Mutations in a minibinder directed at MinC from Litorivicinus lipolyticus

A tryptophan on one of the β-strands of MinC is the most distinctive residue of the site studied here, offering a broad aromatic face among aliphatic, polar and charged neighbours. The target is the probable septum site-determining protein MinC of Litorivicinus lipolyticus, and the binder is a helical minibinder of 72 residues. All structures and binding effects described here are model predictions, and experiments might show otherwise.

Target sequence: MFALNATDYPLLILTLGSNDPVKLDQWFASSVTQAPDMLSRPWIIDLGSFPGHVDIGEMVRVCRKFGVTLAGVMGAGGGALSQASAMGLACLPNADHLAVLPVVQPAAEAPPSPAPVAPTADGARVVASPVRSGQQVWAQHQDLVLLGTVSAAAEVMADGNVHCYGTLRGRVAAGVSGNENARVFVRKLEAQVVSIAGVYMAEEELAALPQWGQSAMFSLVDHRLQVAALPDS

Starting binder sequence: SEAKRHAEGLLRYLDYTIRKGFFSPLMMKILVERVANNPELKNDPEIRREVERIIRKYPEEYRREYEEILRQ

Folding the sequences together gives this model.
């Protein structure tokens, strides 16, 4: 009478930029309350760079406060793993393990009506909501796609490329694993720092660029950042 | 060496953020893990000194994590 099947199901993945539950509460208050369709889906919280330094009980409390159904955590370690397991949450491996799972490709919250198939967009983490001051985001082993604004004092990082379709006011770092071929694409450049593979350009120099306030592509050539305008197409 | 050059770049970036009044815990963790997992960097006294100098400027909760990673 019981049946077991495997299927693809779209989940929402939130990568923590802070281990402070007050900052999660603030983010939910501004982001989740305006998008009720997000509440109809189960969520995974990716602990990012805080694998053992997150109070899972507090994160569950905040999720419950805003009606977010928390199905599990990703990348938990140490005490956070024990806590999440004890609370009955799914404990998924970190994002690089998901990148090697060929059939799983979650779509972000975007309103697509997918036909049948295994998801695509492997190799990119999409963050649809704004990244606020004091928050940090890291796309480990993949590209980062930012659909919202990156506020001053926020820091966004990727092992691969970074694509920012909002206004970039904070700090961005591509190729943080040492990948000198990584690039940064920015729709509106107002950044505090742009970095590729540890080579950075600070706001004082960025503000002097012709591309300040405009779209730009950054690349690393001969260990120096080069900046180009994005073509009009 | 290329590994040393990238580690030095991350150190300069992290030093810059400290001078501007910011902490970059994720970037610091990336650097610390790279040093711990690369024998060239792990055994380089100049790299170790610079990493330790910057770690000391971080809050204790982060310092404890970073120091534990380096001991591995």
């Amino acid at each position: 009478m019981f049946a077991l099947n495997a299927t693809d199901y779209p989940l929402l993945i939130l990568t923590l930029g802070s281990n402070d539950p007050v900052k999660l509460d603030q983010w939910f208050a501004s982001s989740v309350t305006q998008a009720p369709d997000m509440l109809s889906r189960p969520w995974i919280i990716d602990l990012g760079s805080f694998p053992g330094h997150v109070d899972i009980g507090e994160m569950v409390r905040v999720c419950r406060k805003f009606g977010v159904t928390l199905a599990g955590v990703m990348g938990a370690g140490g005490g956070a793993l024990s806590q999440a397991s004890a609370m009955g949450l799914a404990c998924l491996p970190n994002a690089d393990h998901l990148a090697v799972l060929p059939v799983v490709q979650p779509a972000a919250e975007a309103p697509p009506s997918p036909a049948p198939v295994a998801p695509t967009a492997d190799g990119a983490r999409v963050v649809a909501s704004p990244v606020r001051s004091g928050q940090q985001v890291w796309a480990q082993h993949q590209d980062l796609v930012l659909l919202g604004t990156v506020s001053a004092a926020a820091e966004v990082m990727a092992d691969g490329n970074v694509h920012c379709y909002g206004t970039l006011r904070g700090r961005v770092a591509a190729g943080v694993s040492g990948n000198e071929n990584a690039r940064v694409f920015v729709r509106k450049l107002e950044a505090q720092v742009v970095s590729i593979a540890g080579v950075y350009m600070a706001e004082e120099e960025l503000a002097a660029l012709p591309q300040w306030g405009q779209s730009a592509m950054f690349s690393l050539v001969d260990h120096r950042l080069q900046v180009a305008a994005l073509p009009d197409s | 060496s290329e590994a040393k050059r990238h580690a030095e770049g991350l150190l300069r970036y992290l030093d810059y953020t400290i001078r501007k009044g910011f902490f970059s815990p994720l970037m610091m963790k990336i650097l610390v893990e790279r040093v711990a997992n690369n024998p060239e960097l792990k055994n380089d006294p100049e790299i170790r000194r610079e990493v330790e100098r910057i770690i000391r400027k971080y809050p204790e909760e982060y310092r404890r994590e970073y120091e534990e990673i380096l001991r591995q």

In the starting model, the binder's first helix lays Y13 and Y16 against target V193 and Y200. A loop brings binder F22 to target R171 and binder S24 to target E155. The second helix sets L26, M27 and I30 on a largely hydrophobic patch formed by the target's tryptophan, W138, with M157 and V176. Each variant is built from the current lead, initially this design, and compared with it. All mutations are in the binder.

1. The modeled complex suggests that L26->F tightens binding relative to the current lead. In the second helix, leucine rests against target Q136 and M157. Phenylalanine keeps both contacts and also reaches W138, so the larger ring probably covers more of the hydrophobic patch. F26 is carried forward.

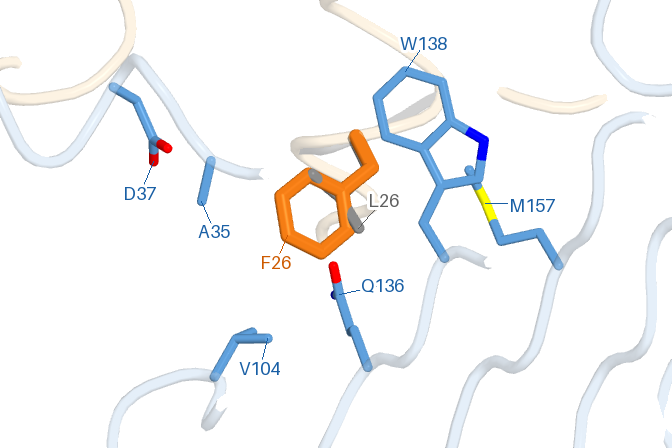
L26->F near target Q136, W138 and M157, with the old side chain in gray, the new one in orange and target residues in blue. Only one of the repeated predictions is pictured each time, with dashes for its possible hydrogen bonds; only those that persist from model to model count as bonds in the text.

2. If L14->I, T17->S and I30->V are made, the binder is predicted to bind better. Position 14, in the first helix, has no steady target contact before or after. Further along that helix, T17 only grazes target R171, whereas S17 hydrogen-bonds to it. Valine at position 30 keeps isoleucine's contacts with target W138 and V176. The binder also shifts, gaining contacts from Y13 to target S195 and from F26 to target V137. The new hydrogen bond is a plausible contributor, but no mutation can be credited alone. All three are retained.

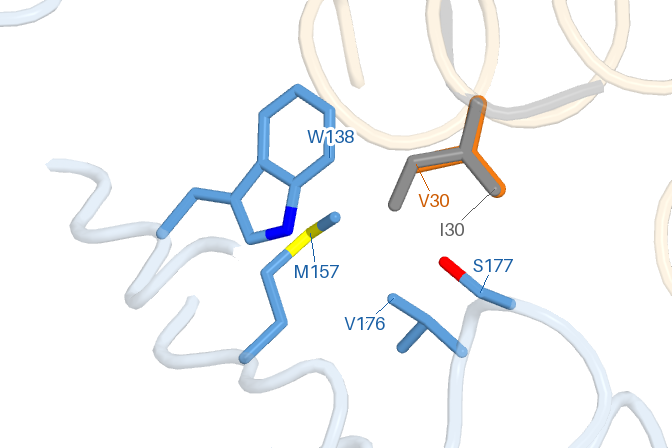
I30->V beside target W138, M157, V176 and S177.

3. Carrying S24->L and M27->F, the binder is severely impaired in predicted binding. In the current lead, loop residue S24 hydrogen-bonds to target E155, and M27 of the second helix lies against target M157 and V176. The variant cannot be placed reliably, so its contacts are unknown. Leucine lacks the hydroxyl and phenylalanine lacks methionine's flexibility, and either could matter. Both are discarded.

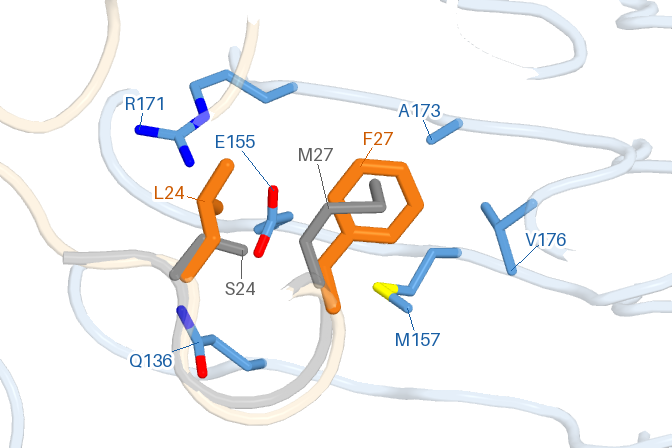
S24->L and M27->F overlaid on the earlier pose, near target E155, M157 and V176.

4. With S24->P and V30->N in place, the binder underperforms the current lead in the prediction. Proline gives up the hydrogen bond to target E155 and only brushes that residue. Asparagine stays against target W138 and V176 and adds a hydrogen bond to the V176 backbone, while a shift in pose brings binder R34 against target S177. These gains may be outweighed by the lost serine bond or by the cost of placing an amide on a hydrophobic patch. Neither mutation is kept.

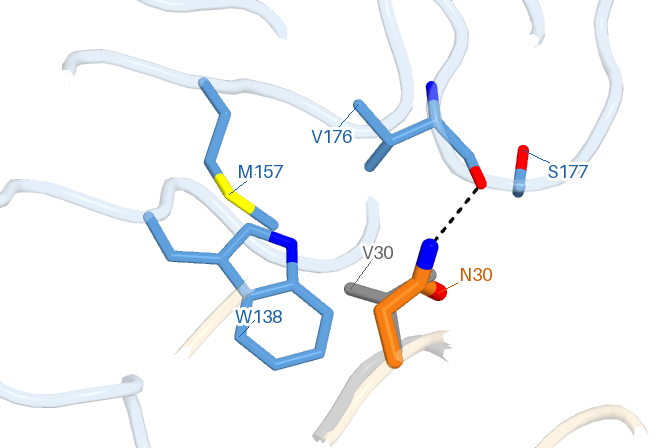
V30->N among target W138, M157, V176 and S177.

5. Binding is computed for R5->H with E65->H, and the pair hurts it greatly. R5, early in the first helix, lies against target H223 and hydrogen-bonds to it, while the shorter histidine hardly reaches it. E65, in the fifth helix, has no steady target contact, but H65 meets target V104 in a shifted pose that also brings binder Y62 to target L101 and P102. Losing arginine's reach may explain the decline, although the two effects cannot be separated. The lead stands.

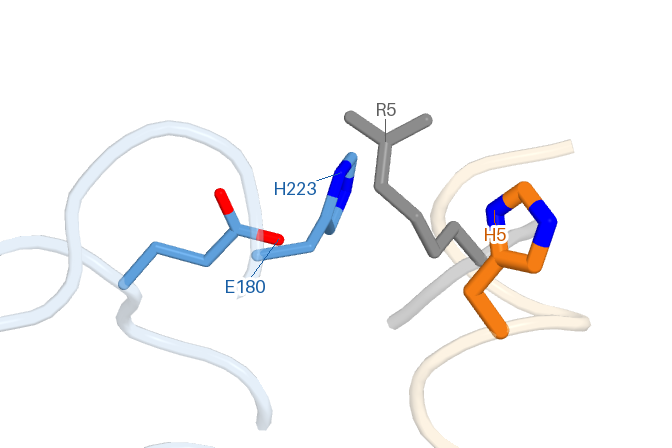
R5->H near target E180 and H223.

6. The modeling suggests that L10->A with Y16->V greatly loosens binding. Both positions are in the first helix, where L10 lightly touches target V176 and G198, and Y16 covers target V193, Y200 and A202. No dependable binding mode emerges for the variant. Both mutations remove bulk, which could strip away hydrophobic contact, and valine is also a poor helix former. The pair is dropped.

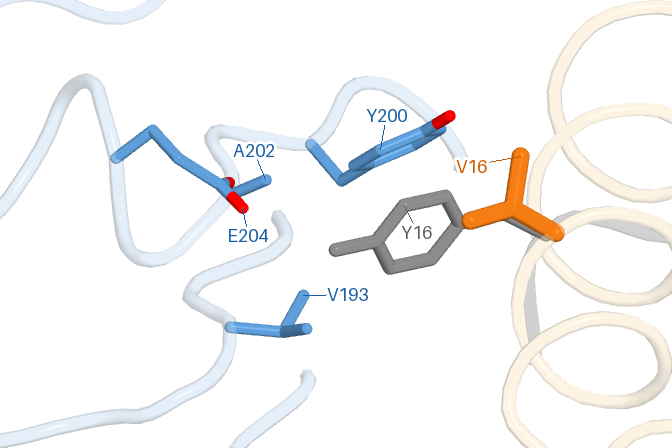
Y16->V overlaid on the earlier pose, facing target V193, Y200 and A202.

7. If Y16->W and S24->T are made, the binder is expected to bind far worse. The model finds no trustworthy placement to compare with the tyrosine's contacts at target V193, Y200 and A202 or the serine's bond to target E155. Both mutations look conservative, keeping an aromatic ring and a hydroxyl respectively. Each adds volume, however, so crowding at either site is possible. Neither is adopted.

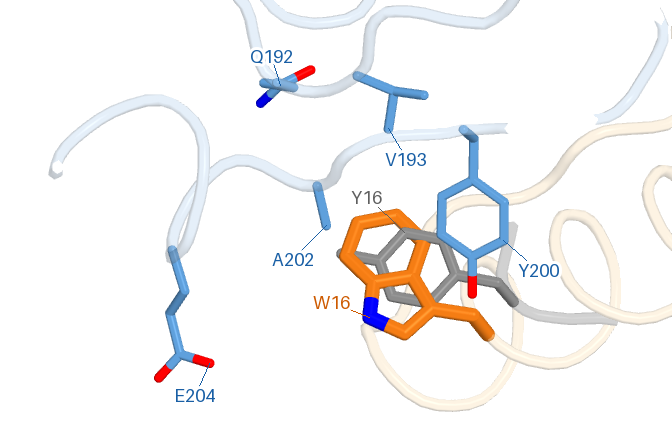
Y16->W near target V193, Y200, A202 and E204.

8. Carrying E2->Q and P25->T, the binder is improved in predicted binding. E2, at the start of the first helix, sits near the like charge of target E180, and neutral glutamine makes only glancing contact there. P25, in the second helix, simply rests against target Q136, whereas threonine hydrogen-bonds to it through both backbone and side chain. Binder Y13 also gains packing against target E155. Relief of repulsion and the new bonds are both reasonable explanations, with their shares unknown. This variant becomes the current lead.

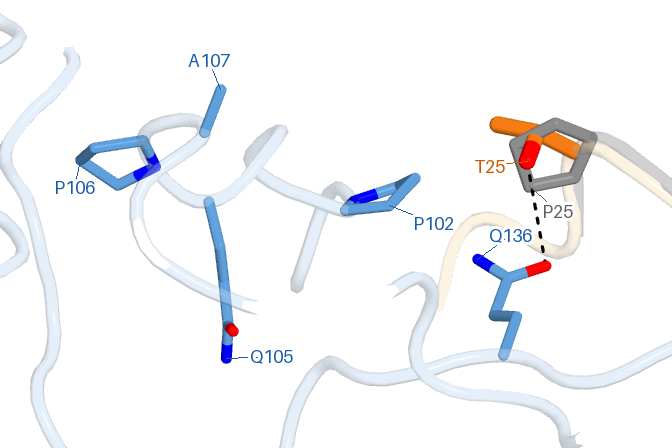
P25->T beside target Q136, with P102, Q105, P106 and A107 also drawn.

9. With H6->D, Y16->I and K20->R in place, the binder is predicted to fall far short of the current lead. In the lead's first helix, H6 hydrogen-bonds to the backbone of target V176 and G178 and nestles against S177, G178 and A197. Y16 covers its usual patch, and K20 just reaches target R171. The variant's position is too uncertain to assign contacts. Aspartate could not donate histidine's hydrogen bonds and would bring negative charge near target E180, while isoleucine removes an aromatic ring. The cause is unresolved, and all three are rejected.

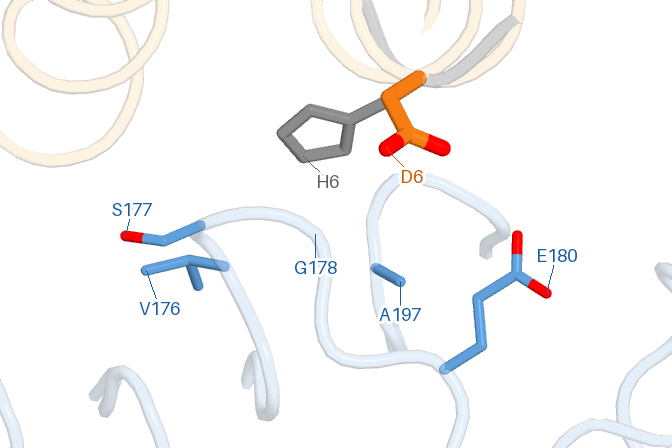
H6->D overlaid on the earlier pose, near target V176, S177, G178, E180 and A197.

10. Evaluated on its own, S24->A hurts computed binding. Alanine loses the hydrogen bond to target E155 and only skims E155 and Q136. Neighbouring binder residues suffer too: F22 leaves target A153, and the backbones of F23 and T25 lose their bonds to target Q136. Since only a hydroxyl is removed, that group appears to help seat the whole loop. Serine stays.

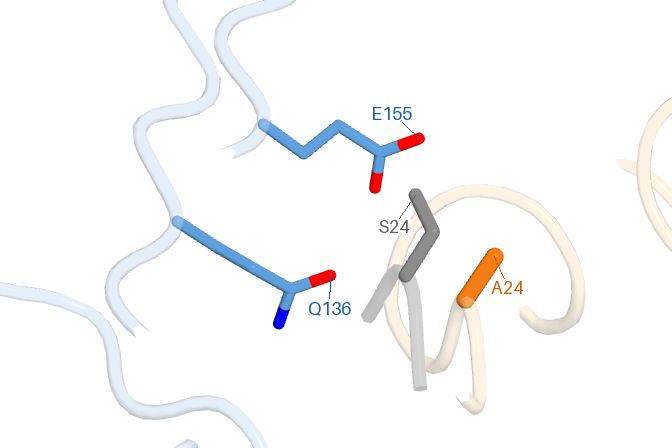
S24->A next to target Q136 and E155.

11. The model suggests that L10->G with K20->Y weakens binding sharply. Both original residues make only marginal contact, L10 with target V176 and G198 and K20 with target R171, so their contacts do not explain why the variant has no reliable pose. Glycine may destabilize the first helix, or tyrosine may fit poorly near R171. The current lead is unchanged.

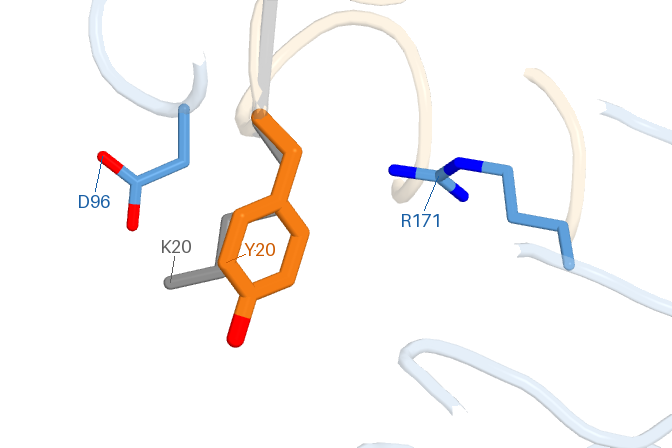
K20->Y overlaid on the earlier pose, with target D96 and R171.

12. If S24->Y is made, predicted binding is much worse. Serine's bond to target E155 gives way to a complex that cannot be modeled with confidence. Tyrosine has a hydroxyl too, but carries it at the far end of a large ring. Together with the other replacements here, this suggests a need for a hydrogen-bond donor that is also very small. The mutation is discarded.

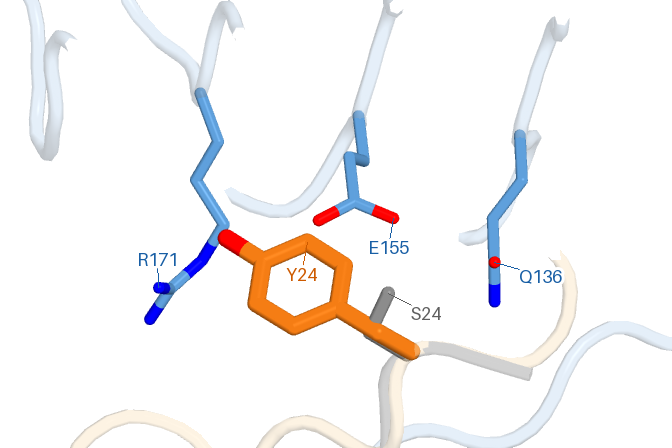
S24->Y overlaid on the earlier pose, among target Q136, E155 and R171.

13. Carrying F22->E, the binder is heavily impaired in modeled binding. The loop phenylalanine contacts target Q136, A153, E155 and R171. Glutamate keeps only A153 and R171, and although it forms a salt bridge with R171, binder S17 loses its hydrogen bond to that residue. The salt bridge apparently cannot replace the ring's packing, and the added charge may be unwelcome near E155. F22 remains.

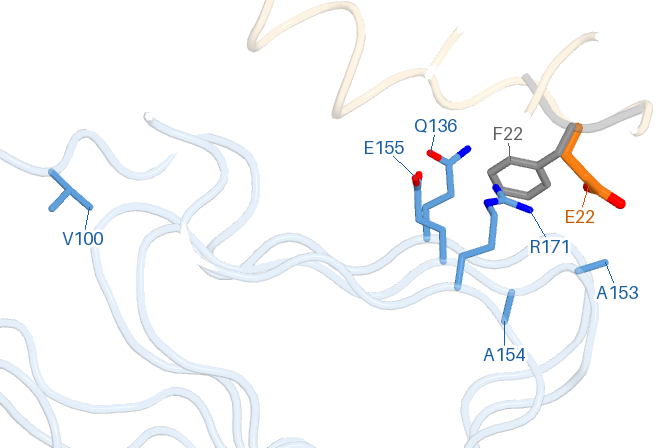
F22->E near target Q136, A153, E155 and R171.

14. With F22->I in place, the binder is predicted to trail the current lead. Isoleucine likewise retains target A153 and R171 while losing Q136 and E155. The penalty is milder than with glutamate, which suggests that hydrophobic character counts for something but that a broad ring is needed to span the site. Isoleucine is not adopted.

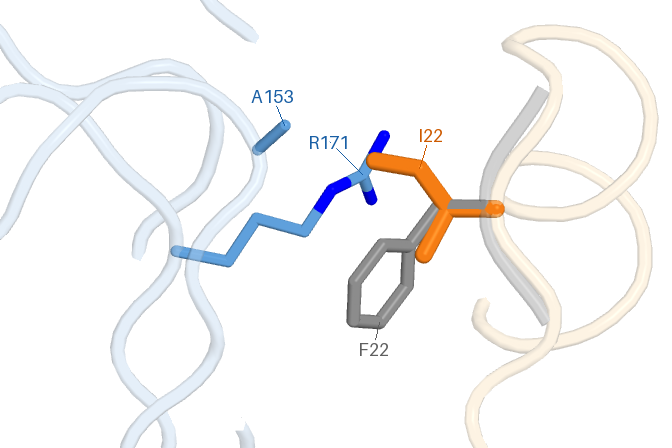
F22->I against target A153 and R171.

15. Binding is modeled for Y16->V with G21->Y, which together damage it severely. Valine keeps only target Y200, losing V193 and A202. Loop residue G21 has no steady target contact, whereas tyrosine meets target R171, Q192 and V193, bonds to the Q192 backbone, and bonds through its own backbone to target R41. The pose shifts, and binder F22 trades its packing against Q136, E155 and R171 for a backbone bond to R171. The new contacts seem to come at the expense of more useful ones, though either mutation could be responsible. Neither is kept.

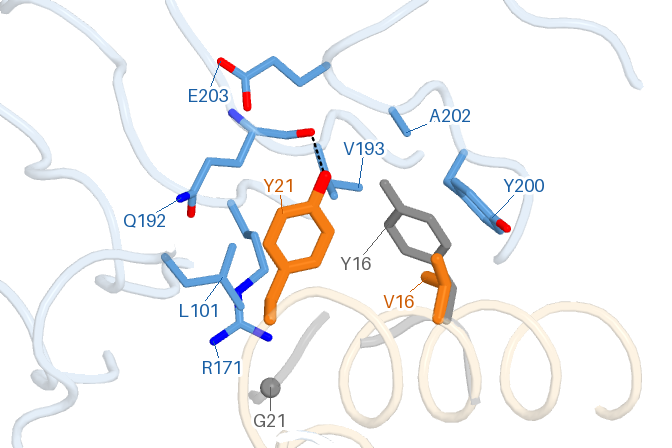
Y16->V and G21->Y near target R171, Q192, V193 and Y200.

16. The modeled complex suggests that K29->V leaves binding about the same. In the second helix, lysine only grazes target W138, while valine sits against it. The added contact brings no evident gain, perhaps because binder F26 and V30 already engage the tryptophan. K29 is retained.

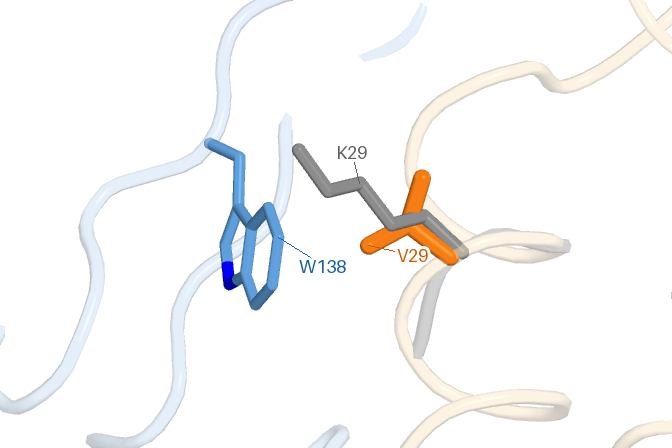
K29->V beside target W138.

The best design overall is variant 8, which combines E2->Q, L14->I, T17->S, P25->T, L26->F and I30->V. Its interface is modeled with confidence, and it is predicted to bind far better than the starting design.

Final binder sequence: SQAKRHAEGLLRYIDYSIRKGFFSTFMMKVLVERVANNPELKNDPEIRREVERIIRKYPEEYRREYEEILRQ

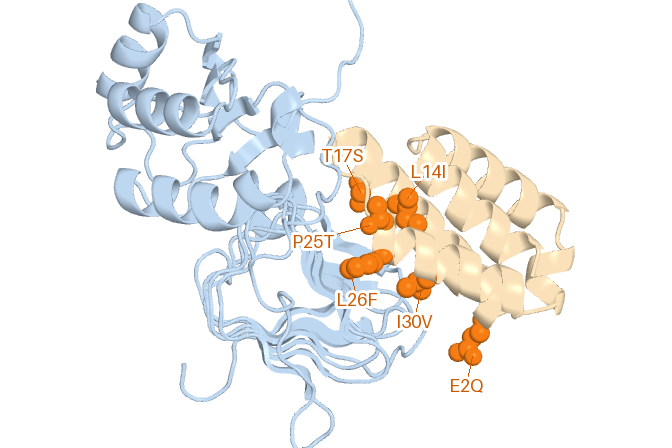
The whole final complex, with the target in pale blue, the binder in pale orange and side chains that differ from the start as orange spheres.

The predictions favor a binder that covers target W138, M157 and V176 with hydrophobic side chains: phenylalanine at position 26, supported by M27 and V30. In the loop, they favor an aromatic ring at position 22, spanning target Q136, A153, E155 and R171, and a serine at position 24 to bond with E155. The preferences at these three positions, 22, 24 and 26, rest on single mutations and are the best supported.

Evidence elsewhere comes from combined mutations or modeled contacts alone. It favors binder Y13 and Y16 over target V193 and Y200, small hydroxyl residues at positions 17 and 25 for target R171 and Q136, H6 against the target loop from V176 to G178, R5 reaching target H223, and a neutral residue at position 2 near target E180. The predictions argue against removing the hydroxyl or adding bulk at position 24, and against an acidic or aliphatic residue at position 22. More tentatively, they discourage replacing Y16, shrinking L10, or gaining peripheral contacts at the cost of those made by the loop.